# Shaping a minibinder against an archaeal FAD synthase

The target is an archaeal FAD synthase, or possibly one domain of it: MQTVMVAGTFDVLHKGHEFFLKEAKKHGTRLVVIVARDESVERFKGRKPLYSEQARVDALRKLGIADEAMLGHKGDIFEVIGEVKPDIICLGYDQRVGEEELAKELKRRNIPARVVRLPSHEPHIYKSSKLRPSSVP

The starting design is a 74-residue minibinder: DEELEEEIKRFLLLIDLFRLFGVGIITPREFRRTRRTLYRFLGKAPPYLREEIEEQLEFFDERVEEFEEEEEQQ

Computed backbone of the complex, before any changes:
Amino acid sequence: MQTVMVAGTFDVLHKGHEFFLKEAKKHGTRLVVIVARDESVERFKGRKPLYSEQARVDALRKLGIADEAMLGHKGDIFEVIGEVKPDIICLGYDQRVGEEELAKELKRRNIPARVVRLPSHEPHIYKSSKLRPSSVP
Amino acid sequence: DEELEEEIKRFLLLIDLFRLFGVGIITPREFRRTRRTLYRFLGKAPPYLREEIEEQLEFFDERVEEFEEEEEQQ
């Protein structure tokens, strides 16, 4: 069993989200999605998501690509990683977390997970004008 | 200096992880502390890290008035 973990807001599900989840699923047999809490999204984006955090989790469960969807932990992010025990953490093409630095931090904490950066849905479209910093994921 | 660069990279990572996983709440005090730390690092950082620190500071500087107005108690 290979557990893959991804994270994001997943406010209004669209084809970019489906592509991201399907690409992540290819890396394992169990895909777990961590959904950002409303308060965190509001703090970092300046406004509430269109859908509540529970509605966003429910939509991911309904979509049927991920094996599990759950809310982010209110405390330490590495507590969530400790509960999920992923073998692989997948980052979206434009998620700003540095994969090399995350891998170092996981090793520092003795967490045996690999970090993989996934390709974008349509890279040639996004190159020209940089339209959606908050789209897939 | 390599130790400083690693410290800066780790700090930037933790900010990004906080944002990505949607965990924790930035209080006005944490906001000010983080912003102050970013400015301190900016003055010491090598050029390739300076750009990333400046990107983070744009976010914090845009919101400084918002968080100062919310800081009244606690």

The binder's first helix lies along a nonpolar patch of the target that includes Ala7, Ile77, Phe78, Val97 and Leu102, bordered by the charged Arg96, Glu101 and Glu105. The loop after that helix runs past target residues 72 to 74, and the third helix faces the target's Arg43 and Phe44.

Every structure and every effect on binding described here comes from computation, not experiment. Each step makes one mutation in the running best, which at first is the starting design.

## 1. Leucine 17 to lysine

Leu17, in the binder's first helix, packs against the target's Phe78, Val97 and Leu102. Is lysine likely to reinforce the interaction?

No, it is likely to undermine it severely, and the mutation is dropped. No reliable bound arrangement emerges, so the new contacts are unknown. A charged amine is probably costly to bury among these nonpolar side chains.

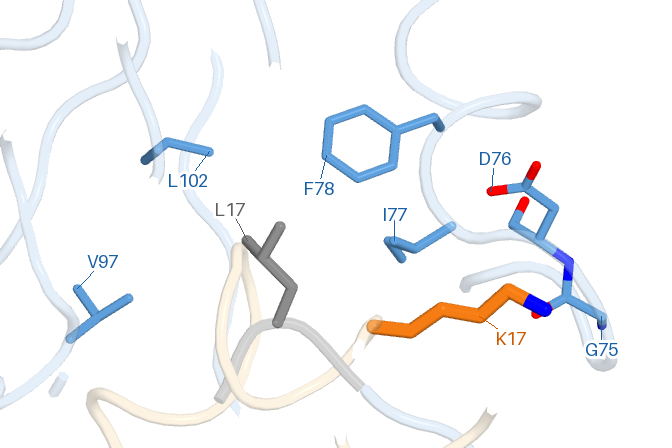
Leucine 17 to lysine near the target's Phe78, Val97 and Leu102, with the old side chain gray, the new one orange and target residues blue. Throughout, dashed lines are the polar contacts of just the one model drawn; the text counts only contacts that most of the models share.

## 2. Leucine 13 to glutamine

One turn earlier, the binder's Leu13 rests on the target's Glu101, Leu102 and Glu105. If we put glutamine here, do we lose predicted affinity?

Yes, predicted affinity falls steeply, and leucine stays. The model cannot place this variant with confidence. Despite the acidic neighbors, the position seems to need a nonpolar group covering Leu102 and the glutamates' carbon stems.

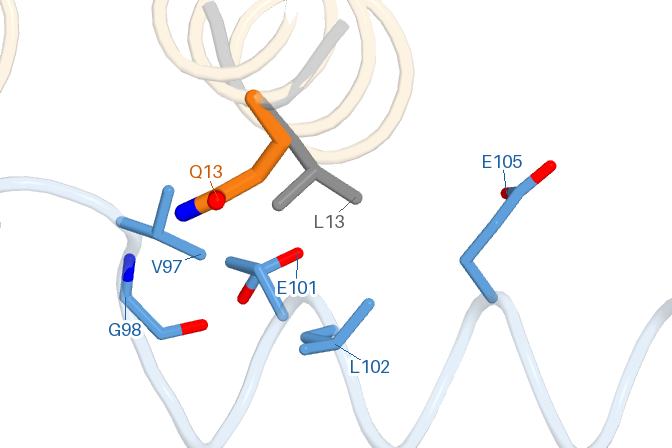
Leucine 13 to glutamine, overlaid on the earlier design's pose, with the target's Glu101, Leu102 and Glu105.

## 3. Valine 23 to threonine

Val23, in the binder's loop, touches the target's Gly72, His73 and Ile77. Does threonine weaken the modelled interaction?

No, the modelled interaction tightens, and this becomes the running best. Thr23 still meets Ile77, makes backbone hydrogen bonds with the target's Lys74 and Gly75, and bonds through its side chain to the Gly75 backbone. The binder's Arg63 also gains a hydrogen bond to the backbone of target Arg43. Threonine probably suits the spot by keeping valine's shape while offering a hydroxyl to exposed backbone.

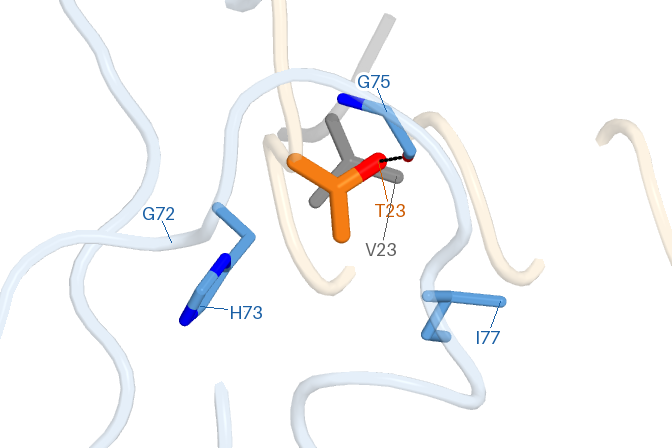
Valine 23 to threonine beside the target's Gly72, His73, Gly75 and Ile77.

## 4. Isoleucine 26 to aspartate

The binder's Ile26, in the same loop, leans on the target's Phe44, and its backbone hydrogen-bonds to Arg43. Would aspartate be worth keeping for predicted binding?

Not especially; predicted binding barely changes, so Ile26 remains. Asp26 gives up the Phe44 contact but retains the bond to Arg43. That bond needs no particular side chain, which may explain the tolerance.

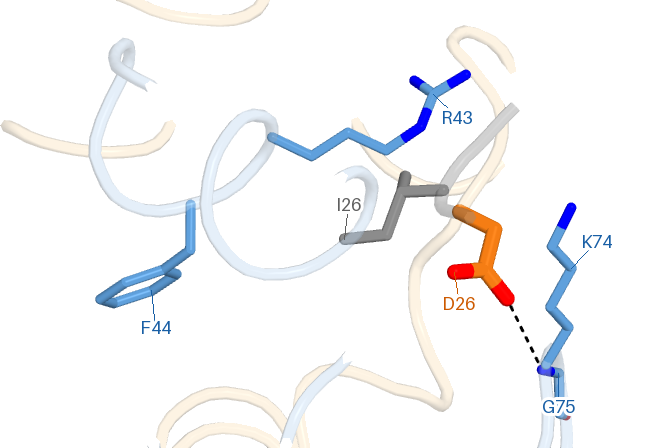
Isoleucine 26 to aspartate next to the target's Arg43 and Phe44.

## 5. Arginine 19 to valine

Arg19, in the binder's first helix, lies against the target's Phe44. Does valine reduce the computed affinity?

No, computed affinity seems steady, and the running best stands. Val19 also touches Phe44, suggesting that a little hydrocarbon is enough here and the charge adds little.

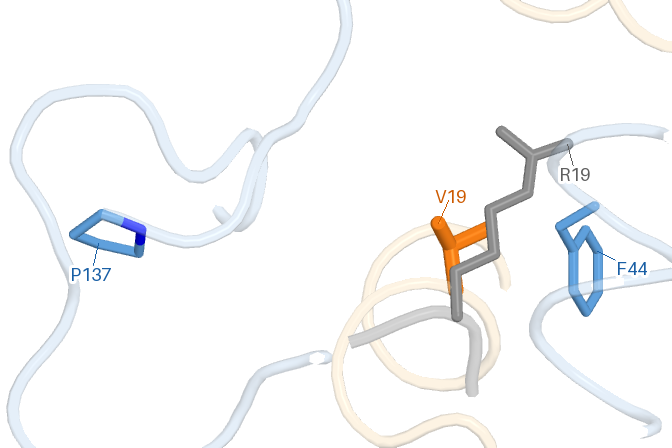
Arginine 19 to valine near the target's Phe44 and Pro137.

## 6. Phenylalanine 59 to tryptophan

From the binder's third helix, Phe59 contacts the target's Arg43 and Phe44. Is the interaction likely to be reinforced by tryptophan?

No, it is likely left as is, and the mutation is not kept. Trp59 preserves those contacts and hydrogen-bonds to the Phe44 backbone, while the binder's Gly24 loses a backbone bond with target His73. A larger ring apparently offers no net advantage.

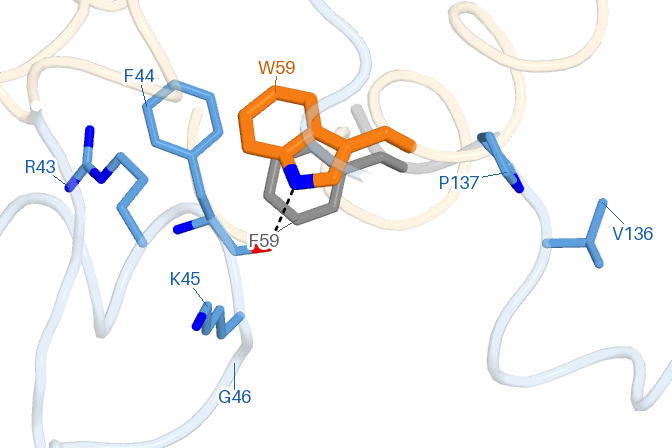
Phenylalanine 59 to tryptophan beside the target's Arg43, Phe44 and Lys45.

## 7. Lysine 9 to leucine

Lys9, early in the binder's first helix, sits against the target's Glu101. If we switch to leucine, do we lose predicted affinity?

No, predicted affinity is kept, but with no gain the running best retains lysine. Leu9 makes no lasting contact with the target, so this position is probably peripheral.

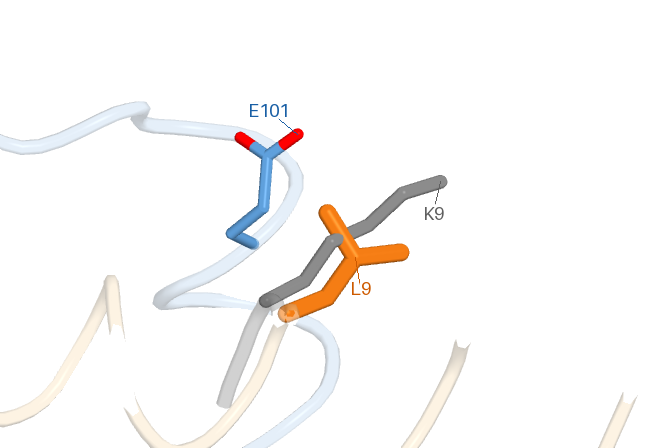
Lysine 9 to leucine near the target's Glu101.

## 8. Leucine 13 to alanine

The binder's Leu13 spans the target's Glu101, Leu102 and Glu105. Does alanine weaken the modelled interaction?

Yes, the modelled interaction weakens greatly, and the mutation is discarded. Ala13 reaches only Glu101, and the binder's Arg10 stops packing against Glu105. Taken with the glutamine result, this suggests that position 13 needs both bulk and nonpolar character.

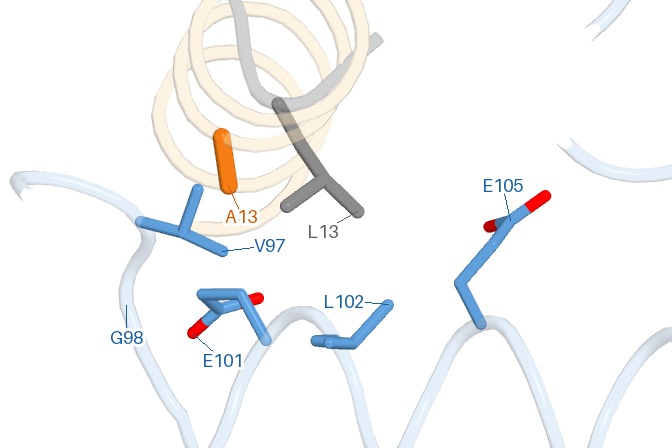
Leucine 13 to alanine facing the target's Glu101, Leu102 and Glu105.

## 9. Isoleucine 25 to asparagine

Ile25, in the binder's loop, rests on the target's Glu39 and Arg43. If asparagine were adopted, would it be worth keeping for predicted binding?

Yes, predicted binding improves, and Asn25 joins Thr23 in the running best. It leaves the old contacts and pairs backbone to backbone with the target's Lys74. The binder's Thr23 now meets target Gly72 and His73, and its Phe31 meets Arg43, though its Glu70 loses a salt bridge to Arg43. Asparagine adopts turn conformations more readily than isoleucine, which may help the loop settle.

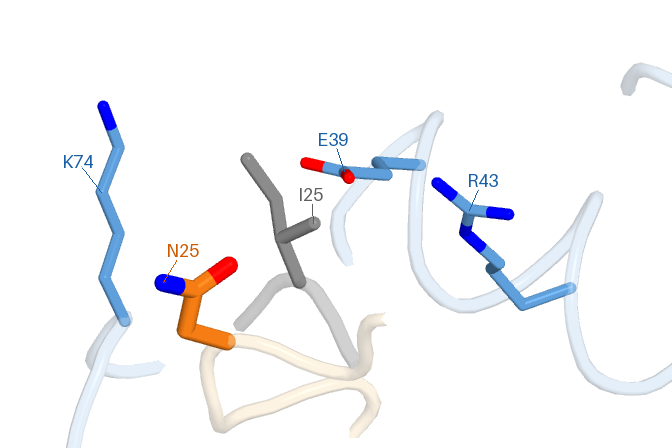
Isoleucine 25 to asparagine among the target's Glu39, Arg43 and Lys74.

## 10. Glutamate 62 to arginine

Glu62, in the binder's third helix, has no consistent contact with the target. Does arginine reduce the computed affinity?

No, computed affinity seems unchanged, and Glu62 stays. Arg62 does not engage the target either, so the reversed charge is probably too remote to matter.

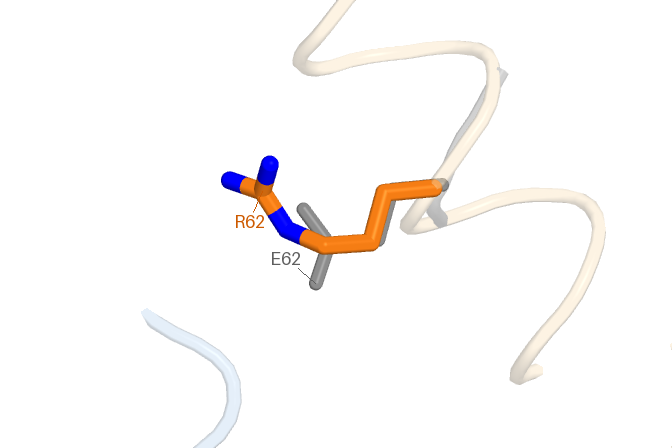
Glutamate 62 to arginine, with no target residue close enough to be drawn.

## 11. Glutamine 56 to glutamate

Gln56, also in the binder's third helix, makes no regular contact with the target. Is glutamate likely to reinforce the interaction?

No, it likely makes little difference, and the running best is unchanged. Glu56 forms a salt bridge with the target's Arg96, but the binder's Glu55 loses its own bridge to that arginine. One acid appears simply to replace the other.

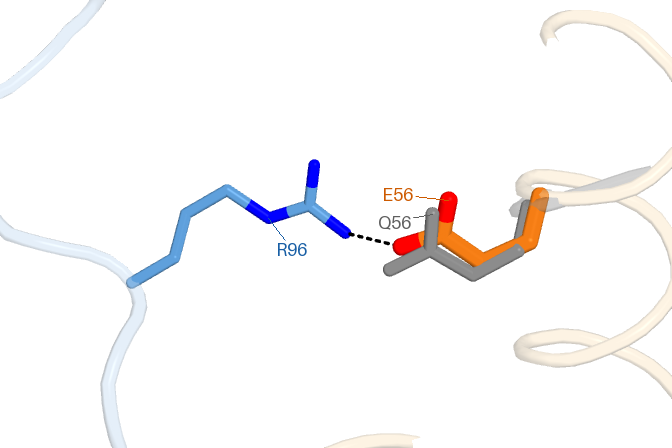
Glutamine 56 to glutamate near the target's Arg96.

## 12. Leucine 20 to lysine

Leu20, late in the binder's first helix, nestles against the target's Ala7, Gln95 and Val97. If we introduce lysine, do we lose predicted affinity?

Yes, predicted affinity drops sharply, so leucine is retained. Lys20 touches only Gln95, and the binder's Phe21 loses contact with target Met5. The charge probably cannot settle into this mostly nonpolar pocket, and the neighboring packing suffers too.

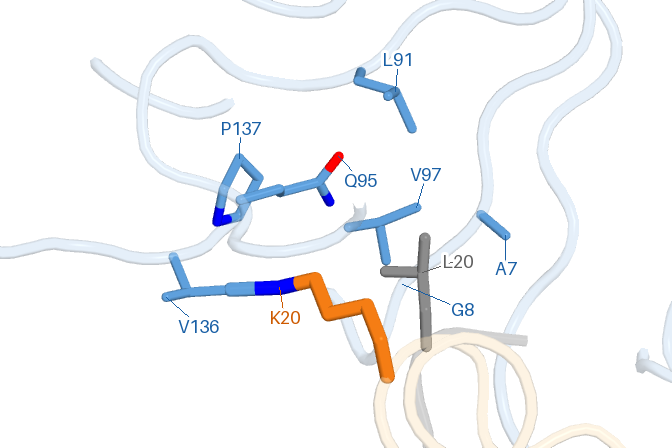
Leucine 20 to lysine near the target's Ala7, Leu91, Gln95 and Val97.

## 13. Phenylalanine 67 to glutamate

Phe67, toward the end of the binder's third helix, lies against the target's Arg43. Does glutamate weaken the modelled interaction?

Yes, it weakens the modelled interaction, and the mutation is set aside. Despite its opposite charge, Glu67 finds no stable contact with the target. An aromatic ring can lie along arginine's chain or attract its positive group, which seems to serve better here.

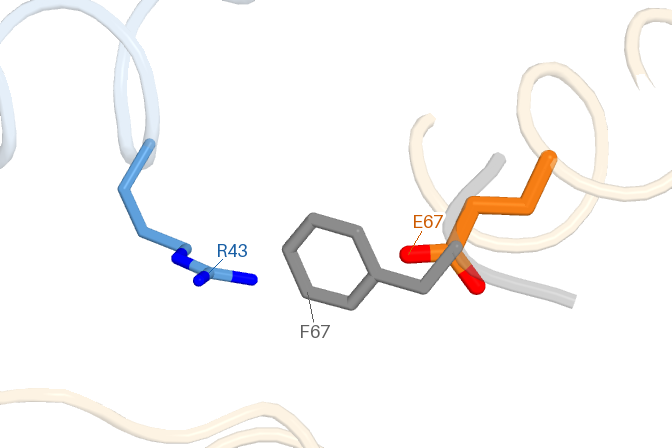
Phenylalanine 67 to glutamate beside the target's Arg43.

## 14. Phenylalanine 59 to isoleucine

In the current running best, the binder's Phe59 packs against the target's Phe44. Would isoleucine be worth keeping for predicted binding?

Yes, predicted binding improves, and Ile59 is carried forward. It only grazes Phe44, but the binder's Phe60 now meets that ring, and the Thr23 backbone gains a hydrogen bond to target Ser40. The benefit may be indirect, with a smaller side chain letting neighbors fit more closely.

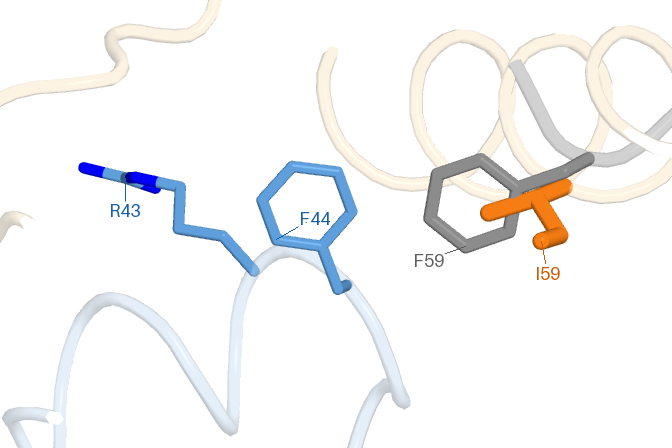
Phenylalanine 59 to isoleucine next to the target's Arg43 and Phe44.

## 15. Arginine 63 to glutamine

Arg63, in the binder's third helix, stretches across the target's Arg43, Phe44 and Gly46. Does glutamine reduce the computed affinity?

Yes, computed affinity seems to decrease, and arginine stays. Gln63 hydrogen-bonds to the Arg43 backbone but loses the packing, and the binder's Pro28 and Phe31 also part from Arg43. The return of the salt bridge from binder Glu70 does not make up for it. Arginine's length probably helps hold this cluster together.

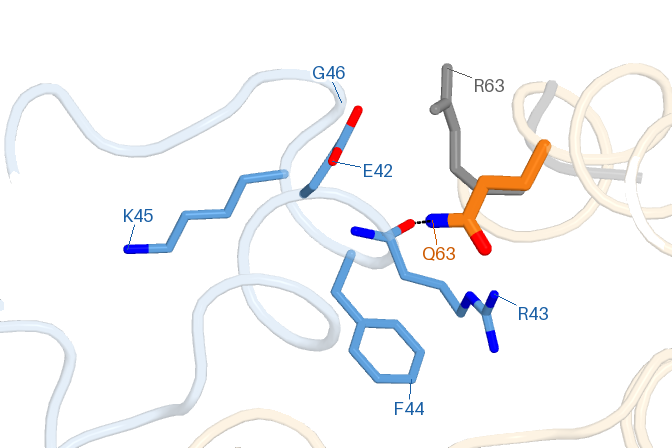
Arginine 63 to glutamine alongside the target's Arg43, Phe44 and Gly46.

## 16. Isoleucine 59 to valine

The binder's Ile59 just brushes the target's Phe44. Is the interaction likely to be reinforced by valine?

No, it is likely left as is, and Ile59 remains. Val59 makes similarly faint contact, and the binder's Arg63 gains a hydrogen bond to the backbone of target Arg43. Either compact, branched side chain seems to leave its neighbors enough room.

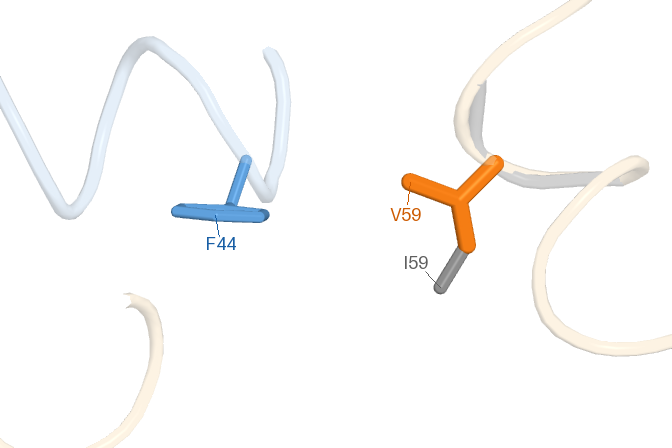
Isoleucine 59 to valine near the target's Phe44.

## What this target wants from a binder

The best design overall combines valine 23 to threonine, isoleucine 25 to asparagine and phenylalanine 59 to isoleucine: DEELEEEIKRFLLLIDLFRLFGTGNITPREFRRTRRTLYRFLGKAPPYLREEIEEQLEIFDERVEEFEEEEEQQ

Its interface is modelled with confidence, and its predicted binding is far better than that of the starting design.

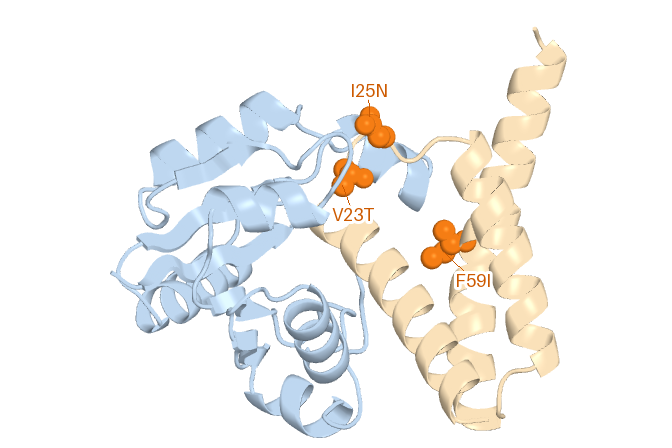
The final complex, with the target pale blue, the binder pale orange and the side chains that differ from the start as orange spheres.

The predictions favor a nonpolar core of leucines at binder positions 13, 17 and 20, covering the target's Ala7, Phe78, Val97 and Leu102. The binder's Phe21 extends this core toward target Met5, Ile34 and Ile77, though it is untested. In the loop, they favor small polar residues, Thr23 and Asn25, along target residues 73 and 74. Around the target's Arg43 and Phe44, they favor a long arginine at binder position 63, an aromatic ring at 67 and a compact, branched side chain at 59.

Binder positions 9, 19, 26, 56 and 62 tolerate the replacements tried, with no predicted gain. The changes to avoid are burying charge at 17 or 20, making 13 polar or small, shortening 63, and trading the ring at 67 for an acid.